# A minibinder interface on a Lactobacillaceae N-acetyltransferase domain

The binding site on this N-acetyltransferase domain-containing protein from Lactobacillaceae posed a problem of mixed chemistry. Aromatic and aliphatic side chains lay among acidic and basic groups, next to strands whose backbone could form hydrogen bonds. A binder had to cover the nonpolar surface while providing suitable partners for the polar groups it buried.

Target sequence: MIKLRQFKTEDLALFWETAYSDPQAEWTKWNGPYFKDVLPKKDDFINNIGPERFVNNMNRRVILYDGQIIGSVSAYFEDGQLKSWLEVGIVIYQQATWQQEIGTRALSMWLEILFEQYDNLPHIGLTTWSGNKAMIRVSEKLDLKLEGQIRQVRWWQGQYWDSMKYGILRNEMTPISPSGKIEL

Starting minibinder, 70 residues: MSETVLKVMLGFRHAFDMAKNAGMDLTFSQFKQELEKIMDDEGATPEDRAEALALFKEMMAQEGIKEDNN

The two are predicted to dock like this:
Amino acid sequence: MIKLRQFKTEDLALFWETAYSDPQAEWTKWNGPYFKDVLPKKDDFINNIGPERFVNNMNRRVILYDGQIIGSVSAYFEDGQLKSWLEVGIVIYQQATWQQEIGTRALSMWLEILFEQYDNLPHIGLTTWSGNKAMIRVSEKLDLKLEGQIRQVRWWQGQYWDSMKYGILRNEMTPISPSGKIEL
Amino acid sequence: MSETVLKVMLGFRHAFDMAKNAGMDLTFSQFKQELEKIMDDEGATPEDRAEALALFKEMMAQEGIKEDNN
Repeated sequence: MIKLRQFKTEDLALFWETAYSDPQAEWTKWNGPYFKDVLPKKDDFINNIGPERFVNNMNRRVILYDGQIIGSVSAYFEDGQLKSWLEVGIVIYQQATWQQEIGTRALSMWLEILFEQYDNLPHIGLTTWSGNKAMIRVSEKLDLKLEGQIRQVRWWQGQYWDSMKYGILRNEMTPISPSGKIEL
Repeated sequence: MSETVLKVMLGFRHAFDMAKNAGMDLTFSQFKQELEKIMDDEGATPEDRAEALALFKEMMAQEGIKEDNN
């Protein structure tokens, strides 16, 4: 059973071990070259980053599968102080191979939560890159629209890669029933 | 803005988005290193580098990421 909940202080040690203790972890390969030396040290995460940026942050949740920490979801404003362009992120840390079904379900739940939290926002976006076929497939399974493909913006491993920008509108997530549902 | 500066800043914006997508809280210096790699890859002139750096500092200020030089 998949659950998304806010981070608690008591999660921080186990989350660090799950997410950041192995600099060669499979999930880091899907972020490209950007993060080769940036995983936080344990003490810094537990004492500084975690309490400041994770705990009590409505825009971050731990992903639990049958009570076990397997990943995290996040949200951030692409437009900074304007706070009208919300973007999401998701990482599954637990497996050597990425599980699309778990990622798809967790991201679907996160989109619903975010549309409820930001009831004035009409759109949520997701940015990935042309080499991340798994995230592209997840985005397609969720019926996110490819809203932009910025070609050849990033050199890595001897070639250029595209930035892939997906998005979904509020009315595409939860279509209004024309008949109105009779509540109990 | 030159084509090179535009390409550099698009590439950097993508890298910034990937860090945020992964839930990573990078420092000013770590983001600056990434900008410098992108400028090298794009063959930016000294003038292009100065302009890209100015735009980068403005972006970091808007994101609340303080300059740390470490």

All structures and outcomes here were computed, not measured, and real binding may differ. Each design was made from the best one so far, called the incumbent, and compared with it.

In the starting model, the binder's first helix lay against the target's strands and reached its aromatic residues Y34, F35 and W129. The following binder loop met target R53 and R60, and the second helix touched target V38, R154, W155 and Y160.

## Polar and charged positions on the helices

The binder replacement D17P was predicted to diminish binding sharply. The original aspartate had rested against target T127 and formed a salt bridge with target K165, although it also sat near the like charge of target E78. With proline, the binder could not be placed reliably on the target. Proline lacks the amide hydrogen that a helix needs, so it probably disturbed the first helix as well as removing the salt bridge.

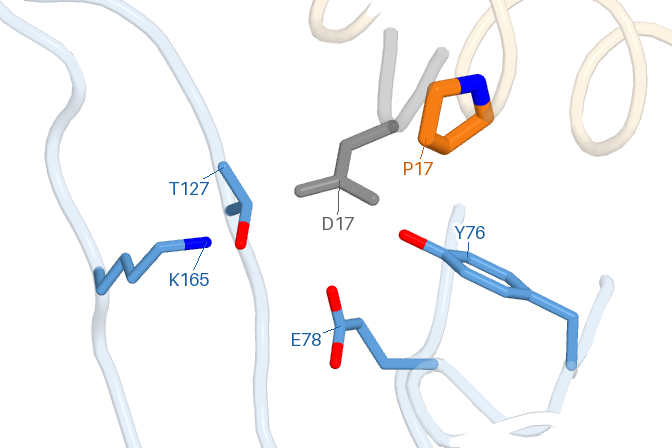
Binder D17P is shown near target Y76, E78, T127 and K165, with the old side chain in gray, the new one in orange and target residues in blue. Each close-up shows one of several predicted models, with close polar atoms joined by dashes; the text counts only contacts that most of the models share.

The H14Y design ranked far worse than the starting sequence. In the first helix, binder H14 had nestled among target Y34, W129, V153 and S163, with a hydrogen bond to the serine. The variant gave no dependable bound arrangement. A plausible reading was that the longer tyrosine could neither fit the same space nor put its hydroxyl where the histidine nitrogen had been.

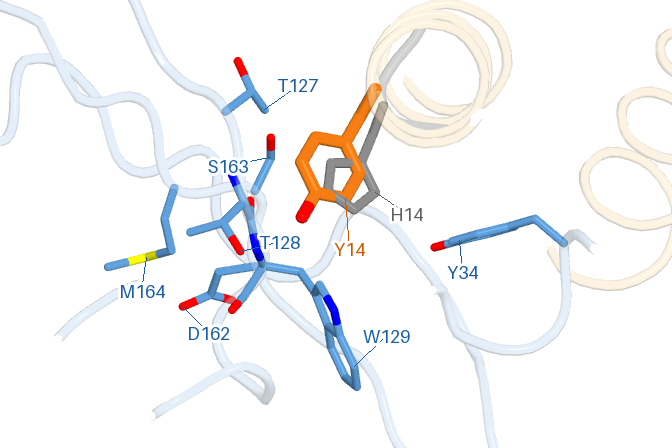
Binder H14Y is laid onto the earlier pose, among target residues including Y34, W129 and S163.

With K7S, near the beginning of the first helix, predicted binding was much weaker. The binder's lysine had lain against target Y160 and donated a hydrogen bond to the backbone of target Q152. Serine was probably too short to reach either, although the variant's position on the target was too uncertain to show this.

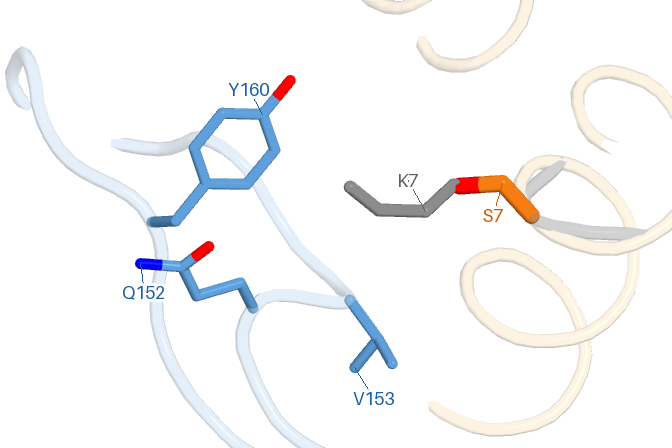
Binder K7S is overlaid on the earlier pose beside target Q152, V153 and Y160.

Reversing a binder charge with D17K gave a design that ranked far worse. Lysine might have complemented target E78, but it gave up the aspartate's salt bridge and would have brought a positive charge toward target K165. No trustworthy pose emerged, so this exchange of one repulsion for another remained an inference.

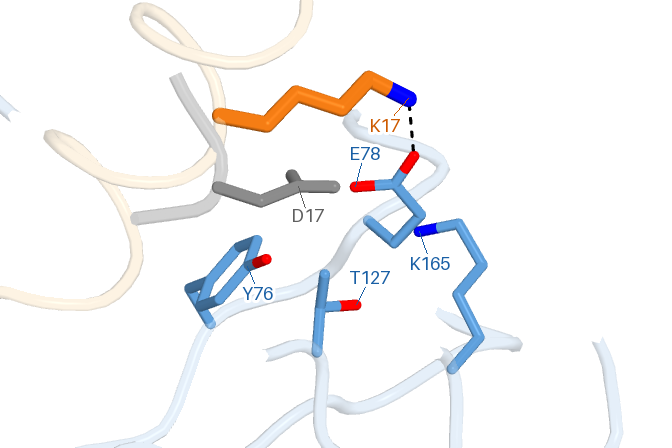
Binder D17K is shown with target Y76, E78, T127 and K165.

K37L, in the binder's second helix, was predicted to bind much more weakly. The lysine had made no consistent contact with the target, and the leucine variant had no well-defined placement. The contacts therefore did not explain the result, and the starting design remained the incumbent.

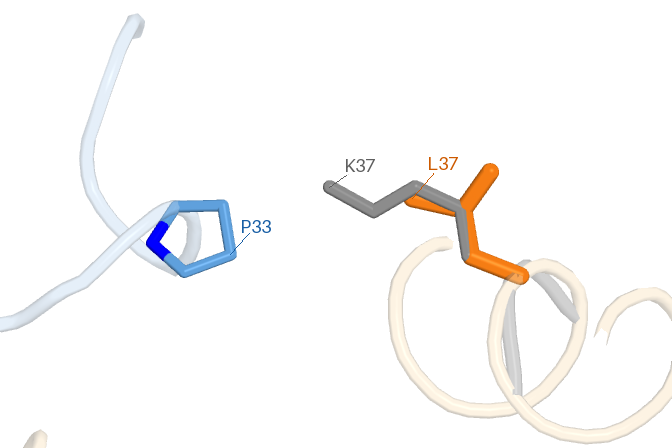
Binder K37L is laid onto the earlier pose near target P33.

The replacement D17Q was predicted to boost binding, and this design became the incumbent. Binder Q17 lay against target Y76, E78 and T127 and formed hydrogen bonds with both E78 and K165. A neutral amide can donate to an acid and accept from a base, which probably suited this spot better than aspartate or lysine, without the helix strain of proline. Elsewhere, binder A15 and F31 gained contact with target F35 while binder M24 lost it, and binder N21 lost its hydrogen bond to the backbone of target V88.

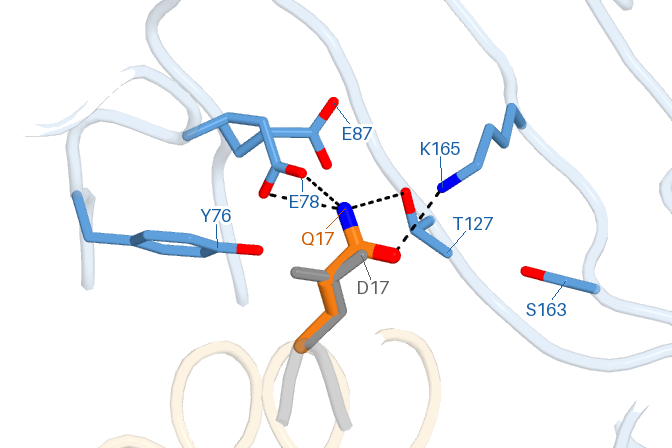
Binder D17Q is shown among target residues including Y76, E78, T127 and K165.

Adding K20I to the D17Q incumbent made predicted binding far weaker. In the first helix, binder K20 had leaned on target Y76 while its backbone formed a hydrogen bond with target S74. The variant could not be positioned with confidence. Isoleucine branches close to the backbone and carries no charge, so it may have been a poor substitute for a long, flexible, basic side chain lying along the ring.

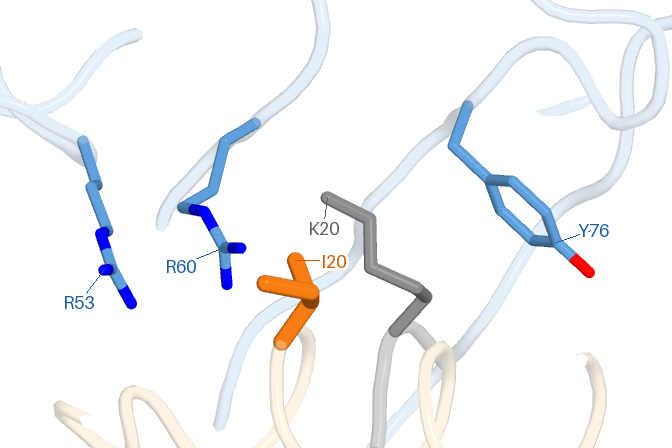
Binder K20I is shown with target R53, R60 and Y76.

## The early turns of the first helix

K7R left predicted binding about the same and was not carried forward. In the incumbent, binder K7 touched target Y160, whereas arginine formed a hydrogen bond with the backbone of target Q152. Binder L10 gained contact with target I150, but binder Q17 and E42 lost their packing against target Y76 and Y160, respectively. Taken with the serine result, this suggested that the position favored a long, basic side chain, with either lysine or arginine sufficing.

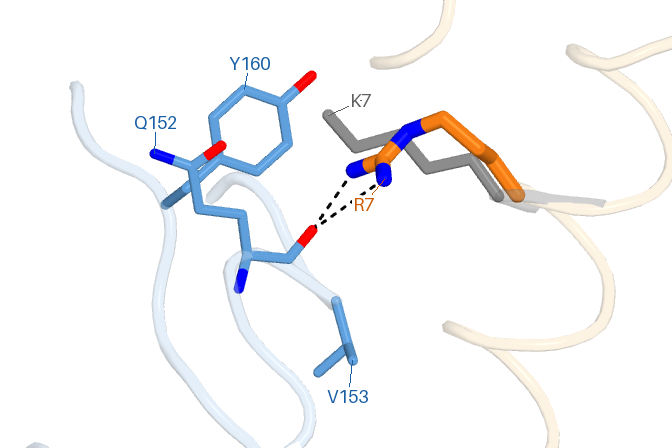
Binder K7R is shown beside target Q152, V153 and Y160.

The L10F design ranked far worse than the incumbent. Binder L10 had lacked a steady partner, and phenylalanine reached target I150 and V153. At the same time, binder K7 and E42 both stopped packing against target Y160. The ring may have propped this end of the binder away from its other partners, a reminder that a new hydrophobic contact can cost more than it adds.

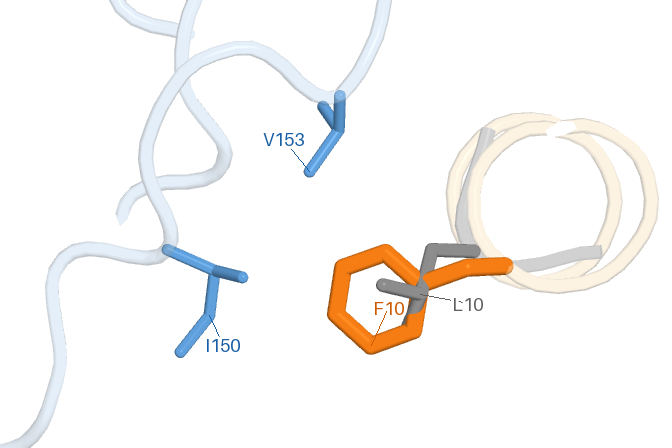
Binder L10F is shown next to target I150 and V153.

At the neighboring position, G11F was predicted to diminish binding greatly. The binder's glycine had only grazed target V153, while phenylalanine pressed against both Q152 and V153. Packing was lost between binder K7 and target Y160, binder Q17 and target Y76, and binder I38 and target R154. Losses spread over both helices suggested that bulk here changed how the whole binder sat.

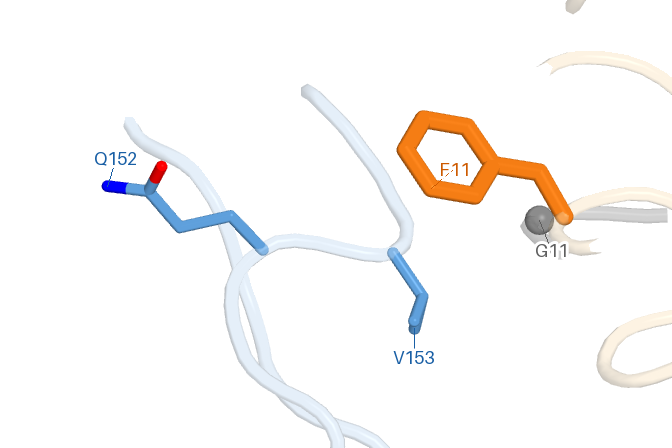
Binder G11F is shown with target Q152 and V153.

## The connecting loop and its flanking helices

With Q30L, in the second helix, predicted binding was weaker. Glutamine and leucine both touched target V38, so the more hydrophobic side chain found no new partner. Meanwhile, binder Q17 lost contact with target Y76, and binder M24 with target L39. These losses may have contributed, though the local contact offered no clear explanation.

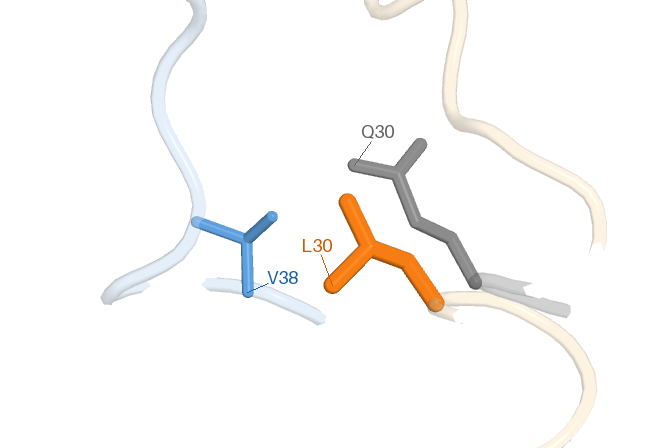
Binder Q30L is shown beside target V38.

N21H, near the end of the first helix, ranked better and joined D17Q in the incumbent. The binder's asparagine had rested on target G89 and formed a hydrogen bond with the backbone of target T127, while its own backbone bonded to that of target I90. Histidine kept all of these, added a hydrogen bond to the backbone of target V88, and reached target L126 and M135. Its ring seemed well matched to a pocket that combined polar backbone groups with nonpolar side chains.

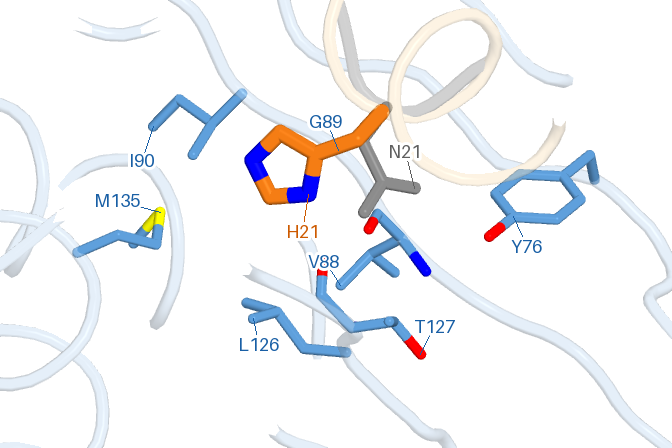
Binder N21H is shown among target residues including V88, G89, I90, L126, T127 and M135.

The M18V design was predicted to bind far more weakly than this new incumbent. From the first helix, binder M18 had extended to target Y34, T127 and T128. No reliable complex was obtained with valine. Being shorter, branched and less favorable in a helix, it probably could not fill the space that methionine had occupied.

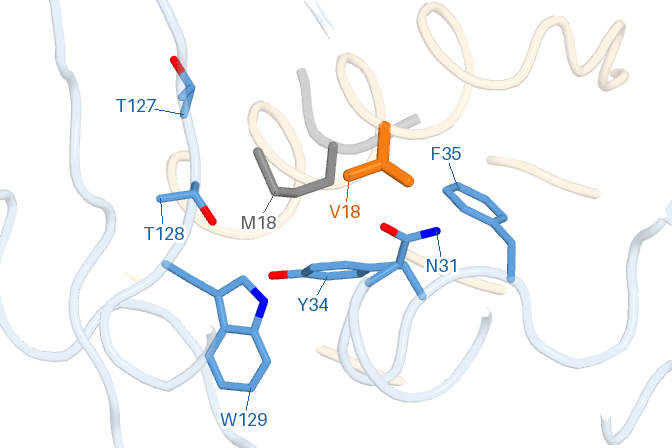
Binder M18V is shown with target residues including Y34, T127, T128 and W129.

In the binder's loop, L26F ranked far worse. Leucine and phenylalanine both lay against target F35 and V38, but with the larger residue, binder M24 lost its contact with target V38. The ring may have crowded the loop, although so small a change in contacts did not fully account for so large a drop.

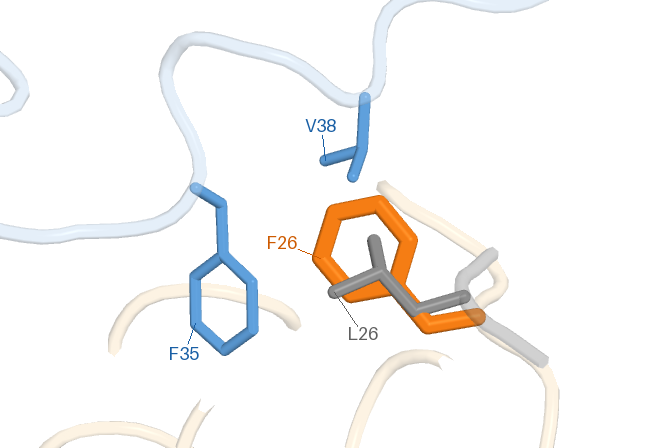
Binder L26F is shown against target F35 and V38.

The second-helix replacement E34V made predicted binding stronger and was kept. Binder E34 had touched target F35 and formed a salt bridge with target R154, whereas valine settled against target Y34 and V38 in a shifted pose. Binder K7 gained contact with target W155, and binder L10 with target R154 and Y160. In exchange, binder R13 lost its salt bridge and backbone hydrogen bond to target E78, and binder H14 parted from target V153. A compact nonpolar residue plausibly suited the surface it now faced, but the benefit may also have come from the wider rearrangement.

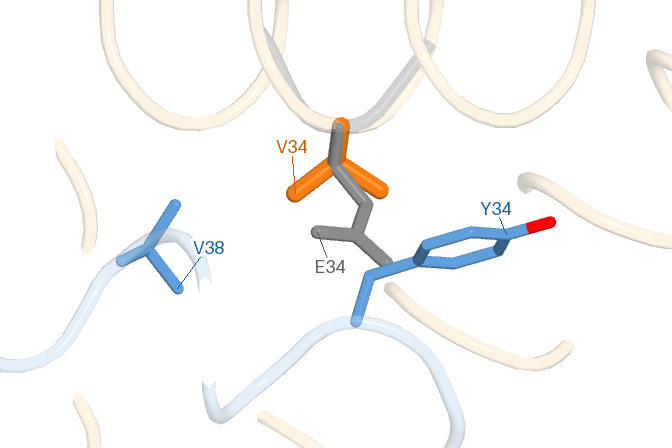
Binder E34V is shown near target Y34 and V38, with the old binder laid onto the new pose.

## The assembled interface

The best design combined D17Q+N21H+E34V. It ranked far better than the start, and its interface was predicted with confidence.

Final sequence: MSETVLKVMLGFRHAFQMAKHAGMDLTFSQFKQVLEKIMDDEGATPEDRAEALALFKEMMAQEGIKEDNN

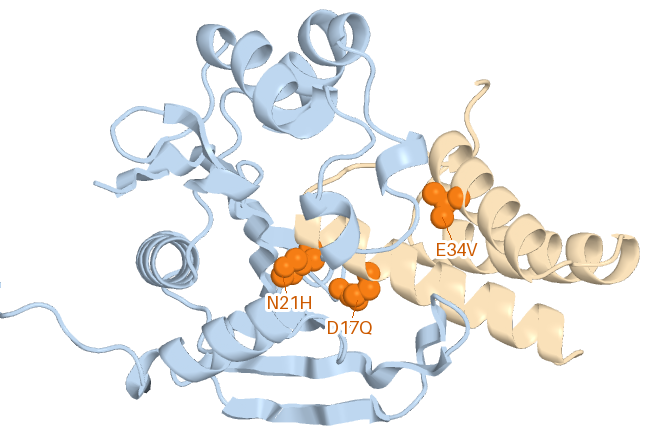
The whole final complex is shown with the target in pale blue, the binder in pale orange and the side chains from D17Q+N21H+E34V as orange spheres.

The predictions favored a first helix that fitted closely and matched the polar groups around it. At binder position 17, neutral glutamine was preferred to either charge, and in the final pose it formed a hydrogen bond with target Y76 and touched target T127. Histidine at binder position 21 combined hydrogen bonding to the target's backbone with packing against target L126 and M135. Binder H14 and the flexible M18 both met target W129, while binder K20 lay on target Y76 and paired with target E78. Earlier in the helix, the favored pattern was a long basic residue at position 7, leucine at 10 and glycine at 11.

In the loop, binder D25 kept its salt bridges to target R53 and R60, and binder M24 touched target F35, although neither position was varied. Binder L26, Q30 and the small, nonpolar V34 gathered around target V38. Farther along the second helix, binder K37, I38 and D41 met target Y34, and binder E42 met target W155.

The predictions disfavored larger aromatic residues at binder positions 10, 11, 14 and 26, shorter side chains at 7 and 18, and proline or a charge at 17. They also disfavored the aliphatic replacements tried at binder K20, Q30 and K37. All of those comparisons preceded the shift in pose, but together they pointed to a target that rewarded nonpolar side chains only where they fitted, and polar side chains that complemented their neighbors.